# Shaping a nanobody against an ArsR family regulator

The target is an ArsR family transcriptional regulator from the Bacillus cereus group, possibly just one domain of it, and the binder is a 115-residue nanobody. Every structure and binding outcome here comes from computation rather than laboratory measurement.

Target sequence: MLLHDYPLKTREILIVFDLLRVMNKDNVIQPGDKELYEICGYGGPRYFKKHLDKLIHLGIINKKEINKKVILTFNNRLVAAGELGPKIFT

Starting nanobody: QVQLVESGGGLVQAGGSLRLSCAASGFDFIKGIFAWYRQAPGKEREWVAAIDVNGGYTKYADSVKGRFTISRDNAKNTVYLQMNSLKPEDTAVYYCYVLTYSYYWGQGTQVTVSA

This is the structural model for those sequences.
């Protein structure tokens, strides 16, 4: 069950904290004028991108490109699956 | 089903204290990263505090540091926001938020701080 095998380590959890800090009510990550790696306390994009890509791969972060602009959101897998109520793995 | 139920809001005078509770059910509580947000009338919802899965790391908005404390009780499946030295600008609806593999919002509890 995916919840029992929670795969995030401390560094991904800390990234999630900084993404939550810059998230709006629609779960859109809005860093303003700063780069996302700066918001998350990284000196450059390479190690940050590795961890962000893990969050995207796991489906925690959804990445979309609209009008050549990358939009990051936290994913609601229950709504994304098109089902009423939560989909629970046992 | 996942459920977050906030309580503990109310009317309090400036300088007073309140403790908000967020009772959680329908998922493995110990795997949730929790946060509190607040939204004042006519303003955007803003982040207040966050707590990691084991309670070892917390982070606060600058506007509440030293006054607010987020904590969790894994035995009671509950997250708390202790709010001390309250100011009128803390007046808002306070929302509990959890992230596991997916996110969930509570319905909010009103906090009103009178001068």
């Amino acid at each position: 069950m995916l919840l029992h095998d929670y795969p995030l380590k401390t560094r991904e959890i800390l990234i999630v904290f900084d993404l939550l800090r810059v998230m709006n009510k629609d779960n859109v990550i809005q860093p303003g004028d700063k780069e996302l790696y700066e918001i998350c306390g990284y000196g450059g994009p390479r190690y940050f991108k590795k961890h962000l890509d893990k969050l995207i791969h796991l489906g925690i972060i959804n990445k979309k490109e609209i009008n050549k602009k990358v939009i990051l959101t936290f994913n609601n897998r229950l709504v994304a699956a098109g089902e009423l109520g939560p989909k629970i793995f046992t | 089903q996942v459920q977050l139920v906030e309580s503990g809001g109310g009317l309090v005078q400036a300088g007073g204290s309140l403790r908000l509770s967020c009772a959680a059910s329908g998922f493995d509580f110990i795997k949730g990263i929790f946060a509190w947000y607040r939204q004042a009338p006519g303003k955007e919802r803003e982040w207040v505090a966050a707590i990691d899965v084991n309670g070892g790391y917390t982070k606060y908005a600058d506007s509440v540091k030293g006054r607010f404390t987020i904590s969790r009780d894994n035995a009671k499946n509950t997250v708390y926001l202790q709010m001390n030295s309250l100011k009128p600008e803390d007046t808002a609806v306070y929302y509990c938020y959890v992230l596991t593999y997916s996110y969930y919002w509570g319905q909010g509890t009103q906090v009103t701080v009178s001068a």

Numbering runs sequentially along each chain instead of following an antibody scheme. Mutations always refer to the nanobody.

The starting design lies across a target helix. Binder residues Ile33 in CDR1 and Ala50, Asp52 and Tyr57 in CDR2 gather around the target's Phe17, while binder Lys59 forms a salt bridge with target Asp18. The framework's Tyr37, Arg45, Trp47 and Trp105 cover the target from Leu20 to Lys25. CDR3 reaches target Asn27, Phe74 and the loop that follows.

A script picks the mutations, and each trial is compared with the baseline, the best design so far.

## Trial 1: K59N/L99I

What happens with asparagine at 59 in CDR2 and isoleucine at 99 in CDR3?

Prediction: K59N/L99I ranks far lower, and the model cannot place it confidently. Asparagine lacks the charge that pairs Lys59 with target Asp18. Isoleucine branches closer to the backbone than Leu99 and may fit differently against target Phe74. Either could be responsible.

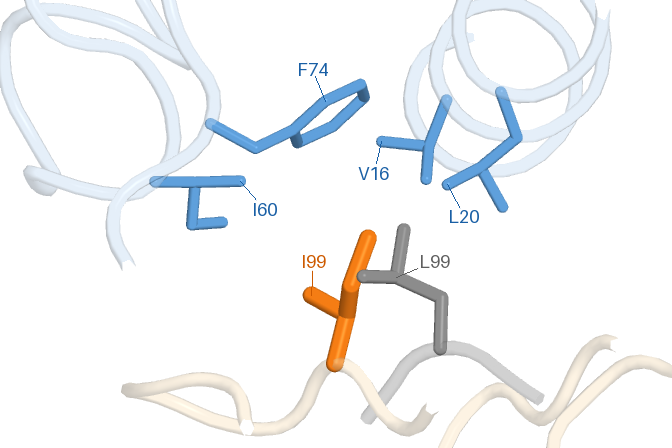
L99I near target Val16, Leu20, Ile60 and Phe74, with the old side chain gray, the new one orange and the target blue. Each close-up shows one of several predicted models, with close polar atoms joined by dashes; only those that persist from model to model count as bonds in the text.

## Trial 2: Y57S/Y97S

How do serines compare with tyrosines in CDR2 and CDR3?

Prediction: Y57S/Y97S is a much poorer predicted binder, with no reliable pose. In the baseline, Tyr57 rests on target Phe17, while Tyr97 covers target Leu20 and Met23 and hydrogen-bonds to Asn27. Serine keeps a hydroxyl but loses the ring and its reach, probably leaving both greasy patches less covered.

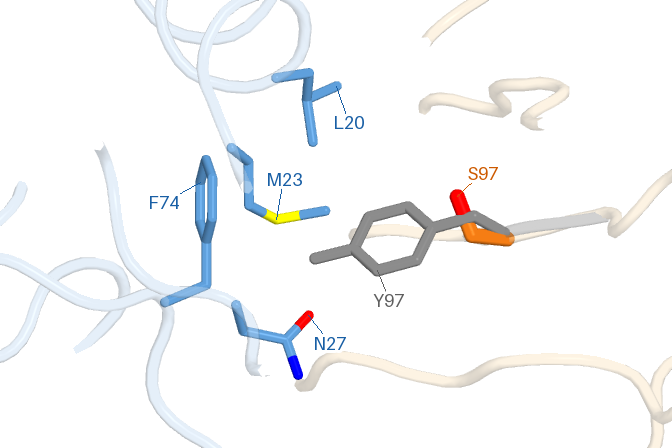
Y97S beside target Leu20, Met23, Asn27 and Phe74.

## Trial 3: V53I/L99I

What about isoleucine at both 53 and 99?

Prediction: V53I/L99I ranks lower, and its placement is uncertain. Val53 in CDR2 has no lasting target contact, whereas Leu99 touches target Phe74. L99I is shared with trial 1, which makes it a suspect, though neither trial isolates it.

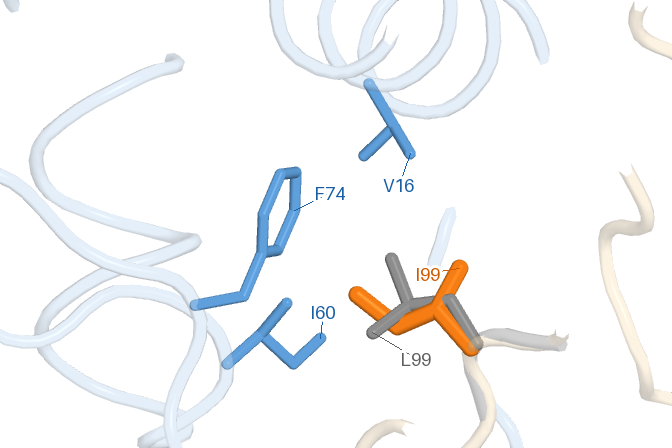
L99I with target Val16, Ile60 and Phe74.

## Trial 4: A50W

What does tryptophan do at position 50 in CDR2?

Prediction: A50W is expected to be a far weaker binder. Ala50 already touches target Phe17 with just a methyl group. The variant has no trustworthy pose, but the likely explanation is that an indole ring takes up space the target needs.

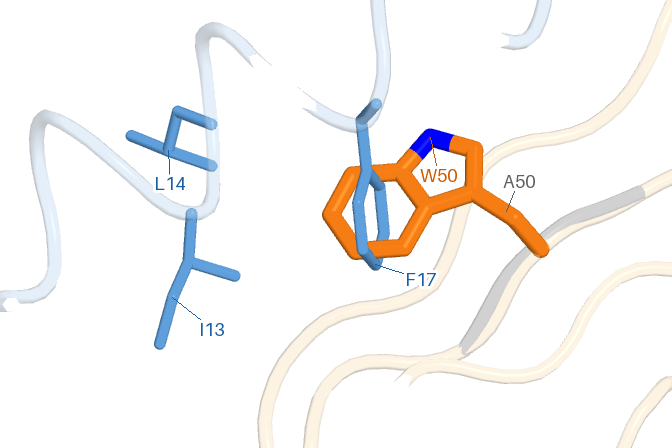
A50W next to target Ile13, Leu14 and Phe17.

## Trial 5: Y103I

How does isoleucine fare at 103 in CDR3?

Prediction: Y103I ranks lower, with no dependable pose. Tyr103 hydrogen-bonds to target Asn27 and lies against Phe74, Asn75 and Asn76. Isoleucine's side chain cannot hydrogen-bond, which may be a poor match for so many asparagines.

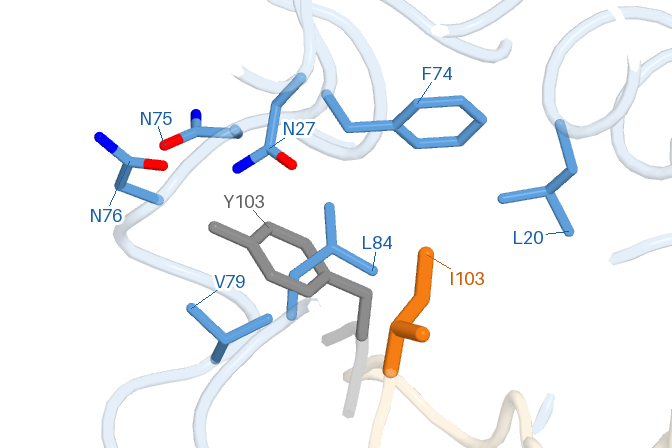
Y103I among target Asn27, Phe74, Asn75 and Asn76.

## Trial 6: Y97W/Y103T

What if CDR3 takes tryptophan at 97 and threonine at 103?

Prediction: Y97W/Y103T ranks higher and becomes the baseline. Trp97 keeps tyrosine's contacts with target Leu20, Met23 and Asn27, and its broader ring also reaches Phe74. Thr103 gives up the hydrogen bond to target Asn27 but bonds to the backbone of Asn75, including a backbone-to-backbone link.

The pose shifts too: binder Val53 meets target Tyr6 and binder Trp105 meets target Lys25, while binder Leu99 leaves Phe74. The smaller threonine may let the backbones approach as tryptophan fills in nearby, but their contributions cannot be separated.

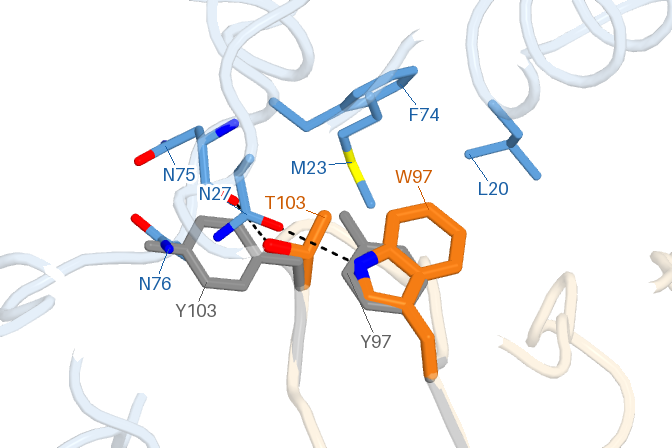
Y97W and Y103T with target Leu20, Met23, Asn27, Phe74 and Asn75.

## Trial 7: K31Y/I33N

How does CDR1 respond to tyrosine at 31 and asparagine at 33?

Prediction: K31Y/I33N ranks far lower and cannot be positioned reliably. Lys31 only grazes target Tyr6, but Ile33 sits against target Phe17. Putting a polar amide beside that ring is a plausible cause, although the new tyrosine could also contribute.

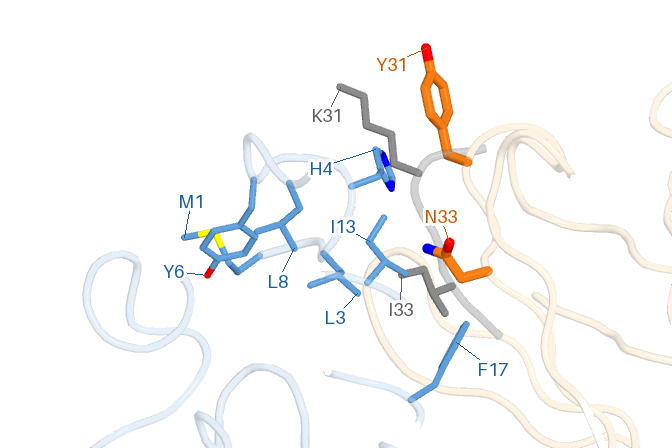
K31Y and I33N near target His4, Tyr6, Ile13 and Phe17.

## Trial 8: T58D/Y104L

What do aspartate at 58 in CDR2 and leucine at 104 in CDR3 change?

Prediction: T58D/Y104L ranks about level with the baseline and is not kept. Position 58 skims target Phe17 either way. Tyr104 has no persistent contact in this baseline, and Leu104 only brushes target Leu78. Binder Ser102 trades its hydrogen bond to target Asn75 for simple packing. Both mutated positions appear peripheral.

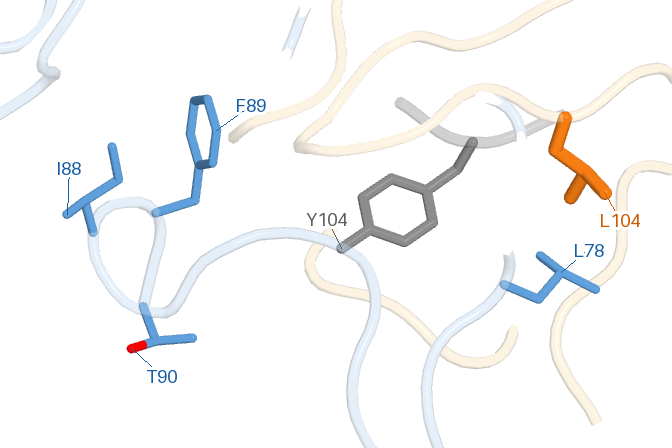
Y104L near target Leu78, Ile88, Phe89 and Thr90.

## Trial 9: A35Y/Y104T

What follows from tyrosine at 35 in CDR1 and threonine at 104?

Prediction: A35Y/Y104T is a much poorer predicted binder, and no convincing pose emerges. Ala35 lightly touches target Leu20, so a tyrosine ring may crowd that spot. Position 104 contributes little contact and tolerated leucine, which points toward A35Y without clearing threonine.

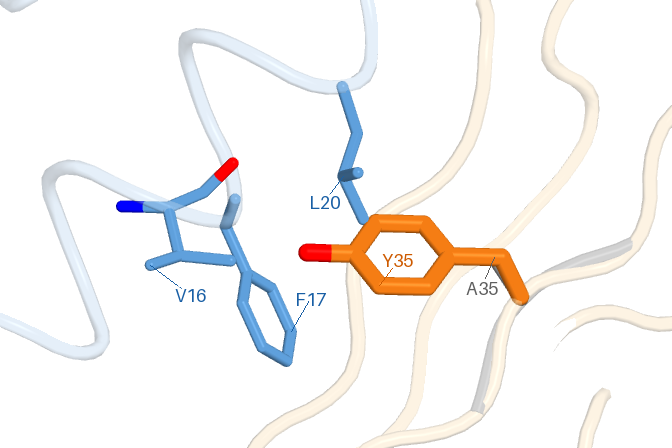
A35Y facing target Val16, Phe17 and Leu20.

## Trial 10: I30E/T103R

What is the effect of glutamate at 30 in CDR1 and arginine at 103?

Prediction: I30E/T103R ranks far lower, with its pose unresolved. Ile30 touches target Met1, a nonpolar contact that glutamate would suit less well. Thr103 lies against the backbone of target Asn75, where a long, charged arginine may not fit. The pairing leaves the cause open.

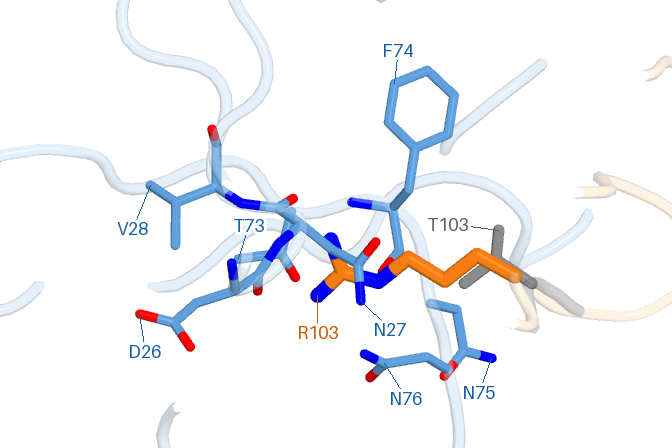
T103R near target Asp26, Asn27, Phe74 and Asn75.

## Trial 11: K59Y/L99M

How do tyrosine at 59 and methionine at 99 perform?

Prediction: K59Y/L99M is expected to be a weaker binder. Tyr59 still lies on target Phe17 and removes the like charge near Arg21, but it loses the salt bridge to Asp18. Met99 adds target Val16 and Phe74 to leucine's contact with Ile60. The lost charge pair may outweigh this extra packing.

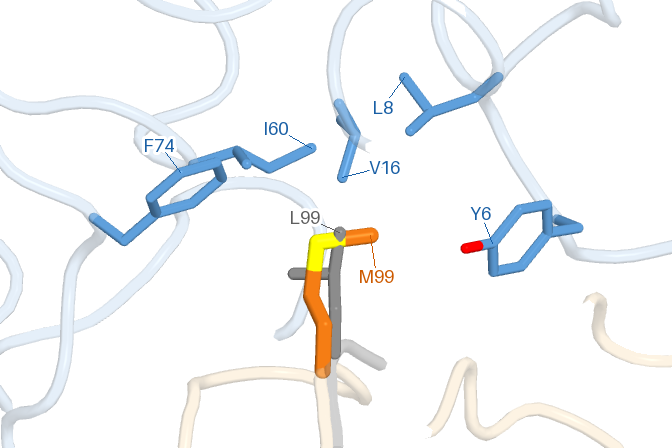
L99M with target Val16, Ile60 and Phe74.

## Trial 12: T103L

What does leucine alone do at 103?

Prediction: T103L ranks far lower, and the model finds no secure placement. Leucine is bulkier than threonine and has no hydroxyl. It may disturb the close hydrogen bonding to target Asn75, echoing the result with nonpolar isoleucine in trial 5.

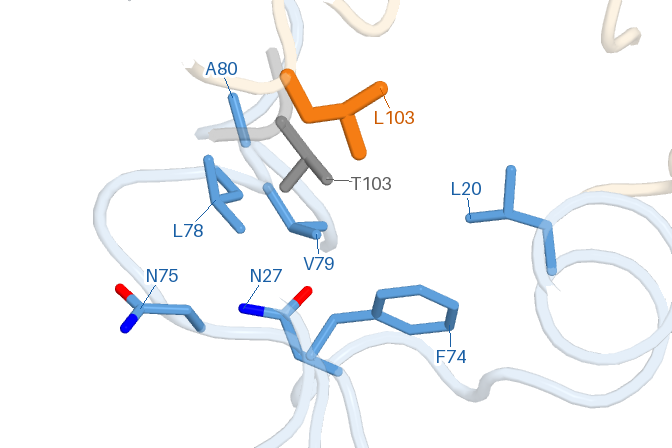
T103L beside target Asn27, Phe74, Asn75 and Val79.

## Trial 13: K59R/Y101W

What comes of arginine at 59 and tryptophan at 101 in CDR3?

Prediction: K59R/Y101W is a better predicted binder, and both mutations are carried forward. Arg59 does what lysine did, touching target Phe17 and pairing with Asp18 while still near the positive Arg21. Tyr101 has no stable contact in the previous baseline, whereas Trp101 settles on target Val79, Pro86 and Phe89. That hydrophobic patch is a likely source of the gain, though arginine may share the credit.

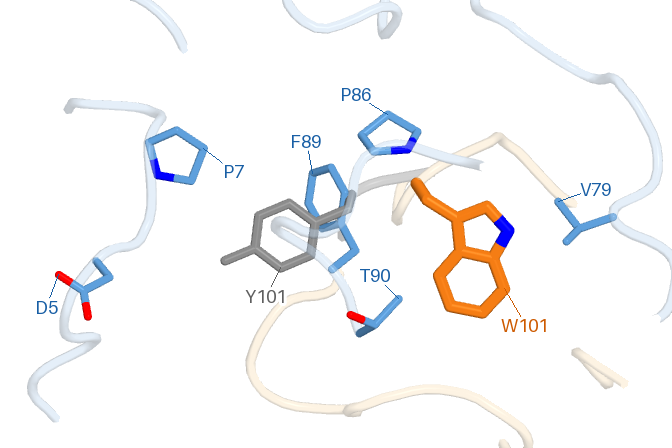
Y101W with target Val79, Pro86 and Phe89.

## Trial 14: G55F

What happens when glycine 55 in CDR2 becomes phenylalanine?

Prediction: G55F ranks far higher and takes over as the baseline. Gly55 makes no consistent contact, but Phe55 lies against target Tyr6 and Ile13, probably burying nonpolar surface that suits an aromatic ring.

The effects spread. Binder Ile33 reaches target Val16, Tyr57 hydrogen-bonds to target Thr10, and Leu99 regains target Phe74, while binder Val53 lets go of target Leu3 and Tyr6. Here a single mutation accounts for the improvement.

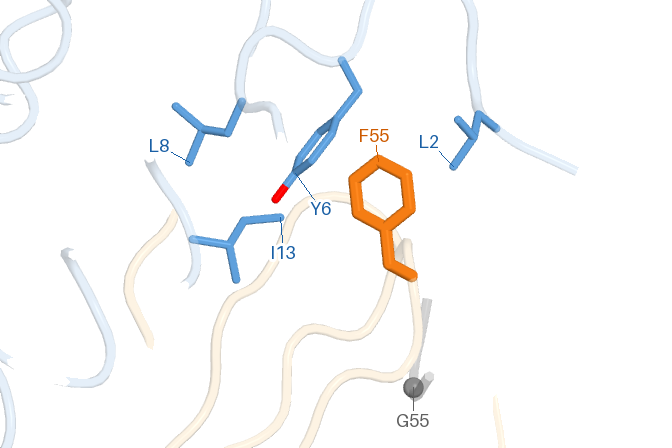
G55F near target Leu2, Tyr6, Leu8 and Ile13.

## Trial 15: Y57S/R59E

How does CDR2 fare with serine at 57 and glutamate at 59?

Prediction: Y57S/R59E is expected to be a far weaker binder, and its pose is uncertain. Serine removes the ring that spans target Thr10, Ile13 and Phe17. Glutamate replaces Arg59's salt bridge with a charge that should repel target Asp18. Either change could be costly.

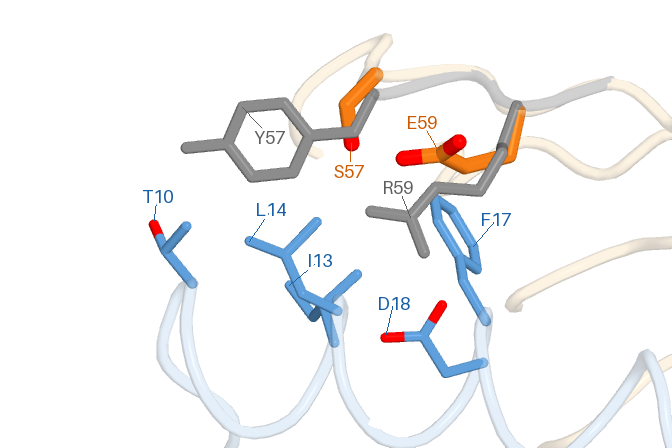
Y57S and R59E along target Thr10, Ile13, Phe17 and Asp18.

## Trial 16: R59K/T103H

What if lysine returns at 59, together with histidine at 103?

Prediction: R59K/T103H ranks far lower. Lys59 preserves the salt bridge to target Asp18, though it sits near Arg21. Like Thr103 in this baseline, His103 hydrogen-bonds to target Asn27, but it swaps the bonds to Asn75 for one to the backbone of Phe74.

Binder Ser102 also loses its bonds to target Asn75 and Arg77, and binder Leu99 leaves target Val16. Since lysine served in earlier baselines, histidine disrupting this network is the likelier explanation.

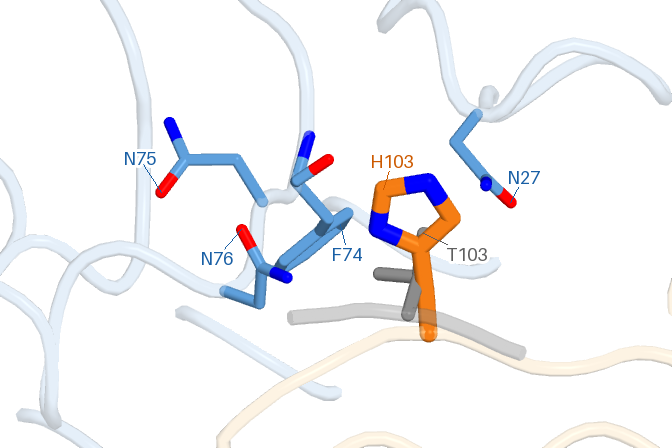
T103H among target Asn27, Phe74, Asn75 and Asn76.

## Trial 17: I30V

What does valine do at 30 in CDR1?

Prediction: I30V ranks about the same, so the baseline stands. By now neither isoleucine nor valine holds a regular target contact here, so trimming one carbon probably changes little.

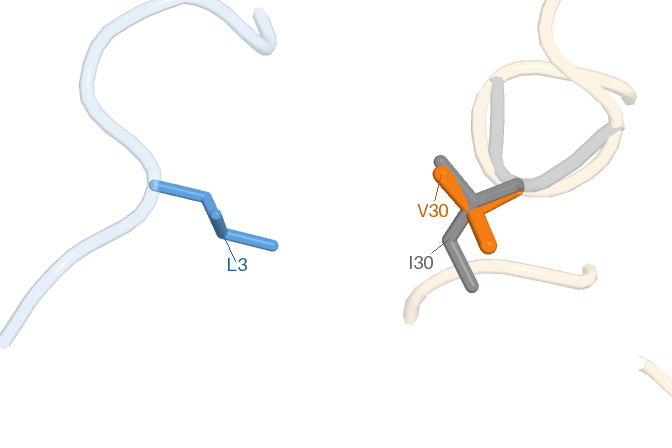
I30V near target Leu3.

## The best design

The best design comes from trial 14 and carries G55F/K59R/Y97W/Y101W/Y103T. It ranks far higher than the start, with a confidently predicted interface.

Final nanobody: QVQLVESGGGLVQAGGSLRLSCAASGFDFIKGIFAWYRQAPGKEREWVAAIDVNFGYTRYADSVKGRFTISRDNAKNTVYLQMNSLKPEDTAVYYCWVLTWSTYWGQGTQVTVSA

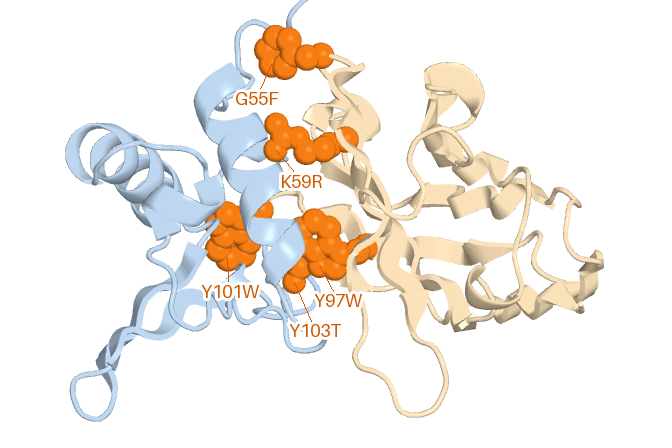
The final complex, with the target pale blue, the binder pale orange and side chains that differ from the start as orange spheres.

## What this target wants

Along the target's helix and nearby Tyr6, the predictions favor nonpolar cover: binder Phe55 on target Tyr6 and Ile13, with binder Ile33 and Tyr57 around target Phe17. They also favor a positive side chain at 59 to meet target Asp18, and small residues at 50 and probably 35.

In CDR3, the favored combination has Trp97 over target Leu20, Met23 and Phe74, Leu99 against target Val16, Ile60 and Phe74, and Trp101 on target Val79 and Pro86. Small, polar Ser102 and Thr103 hydrogen-bond to the target backbone at Asn75, with Ser102 also reaching Arg77. The framework contacts from target Leu20 to Lys25 persist, but no trial probes them.

The predictions argue most directly against tryptophan at 50 and leucine or isoleucine at 103. Paired mutations also suggest avoiding arginine or histidine at 103, serine at 57 or 97, asparagine at 33, isoleucine at 99 and loss of the positive charge at 59. Positions 30, 58 and 104 appear to allow at least some variation.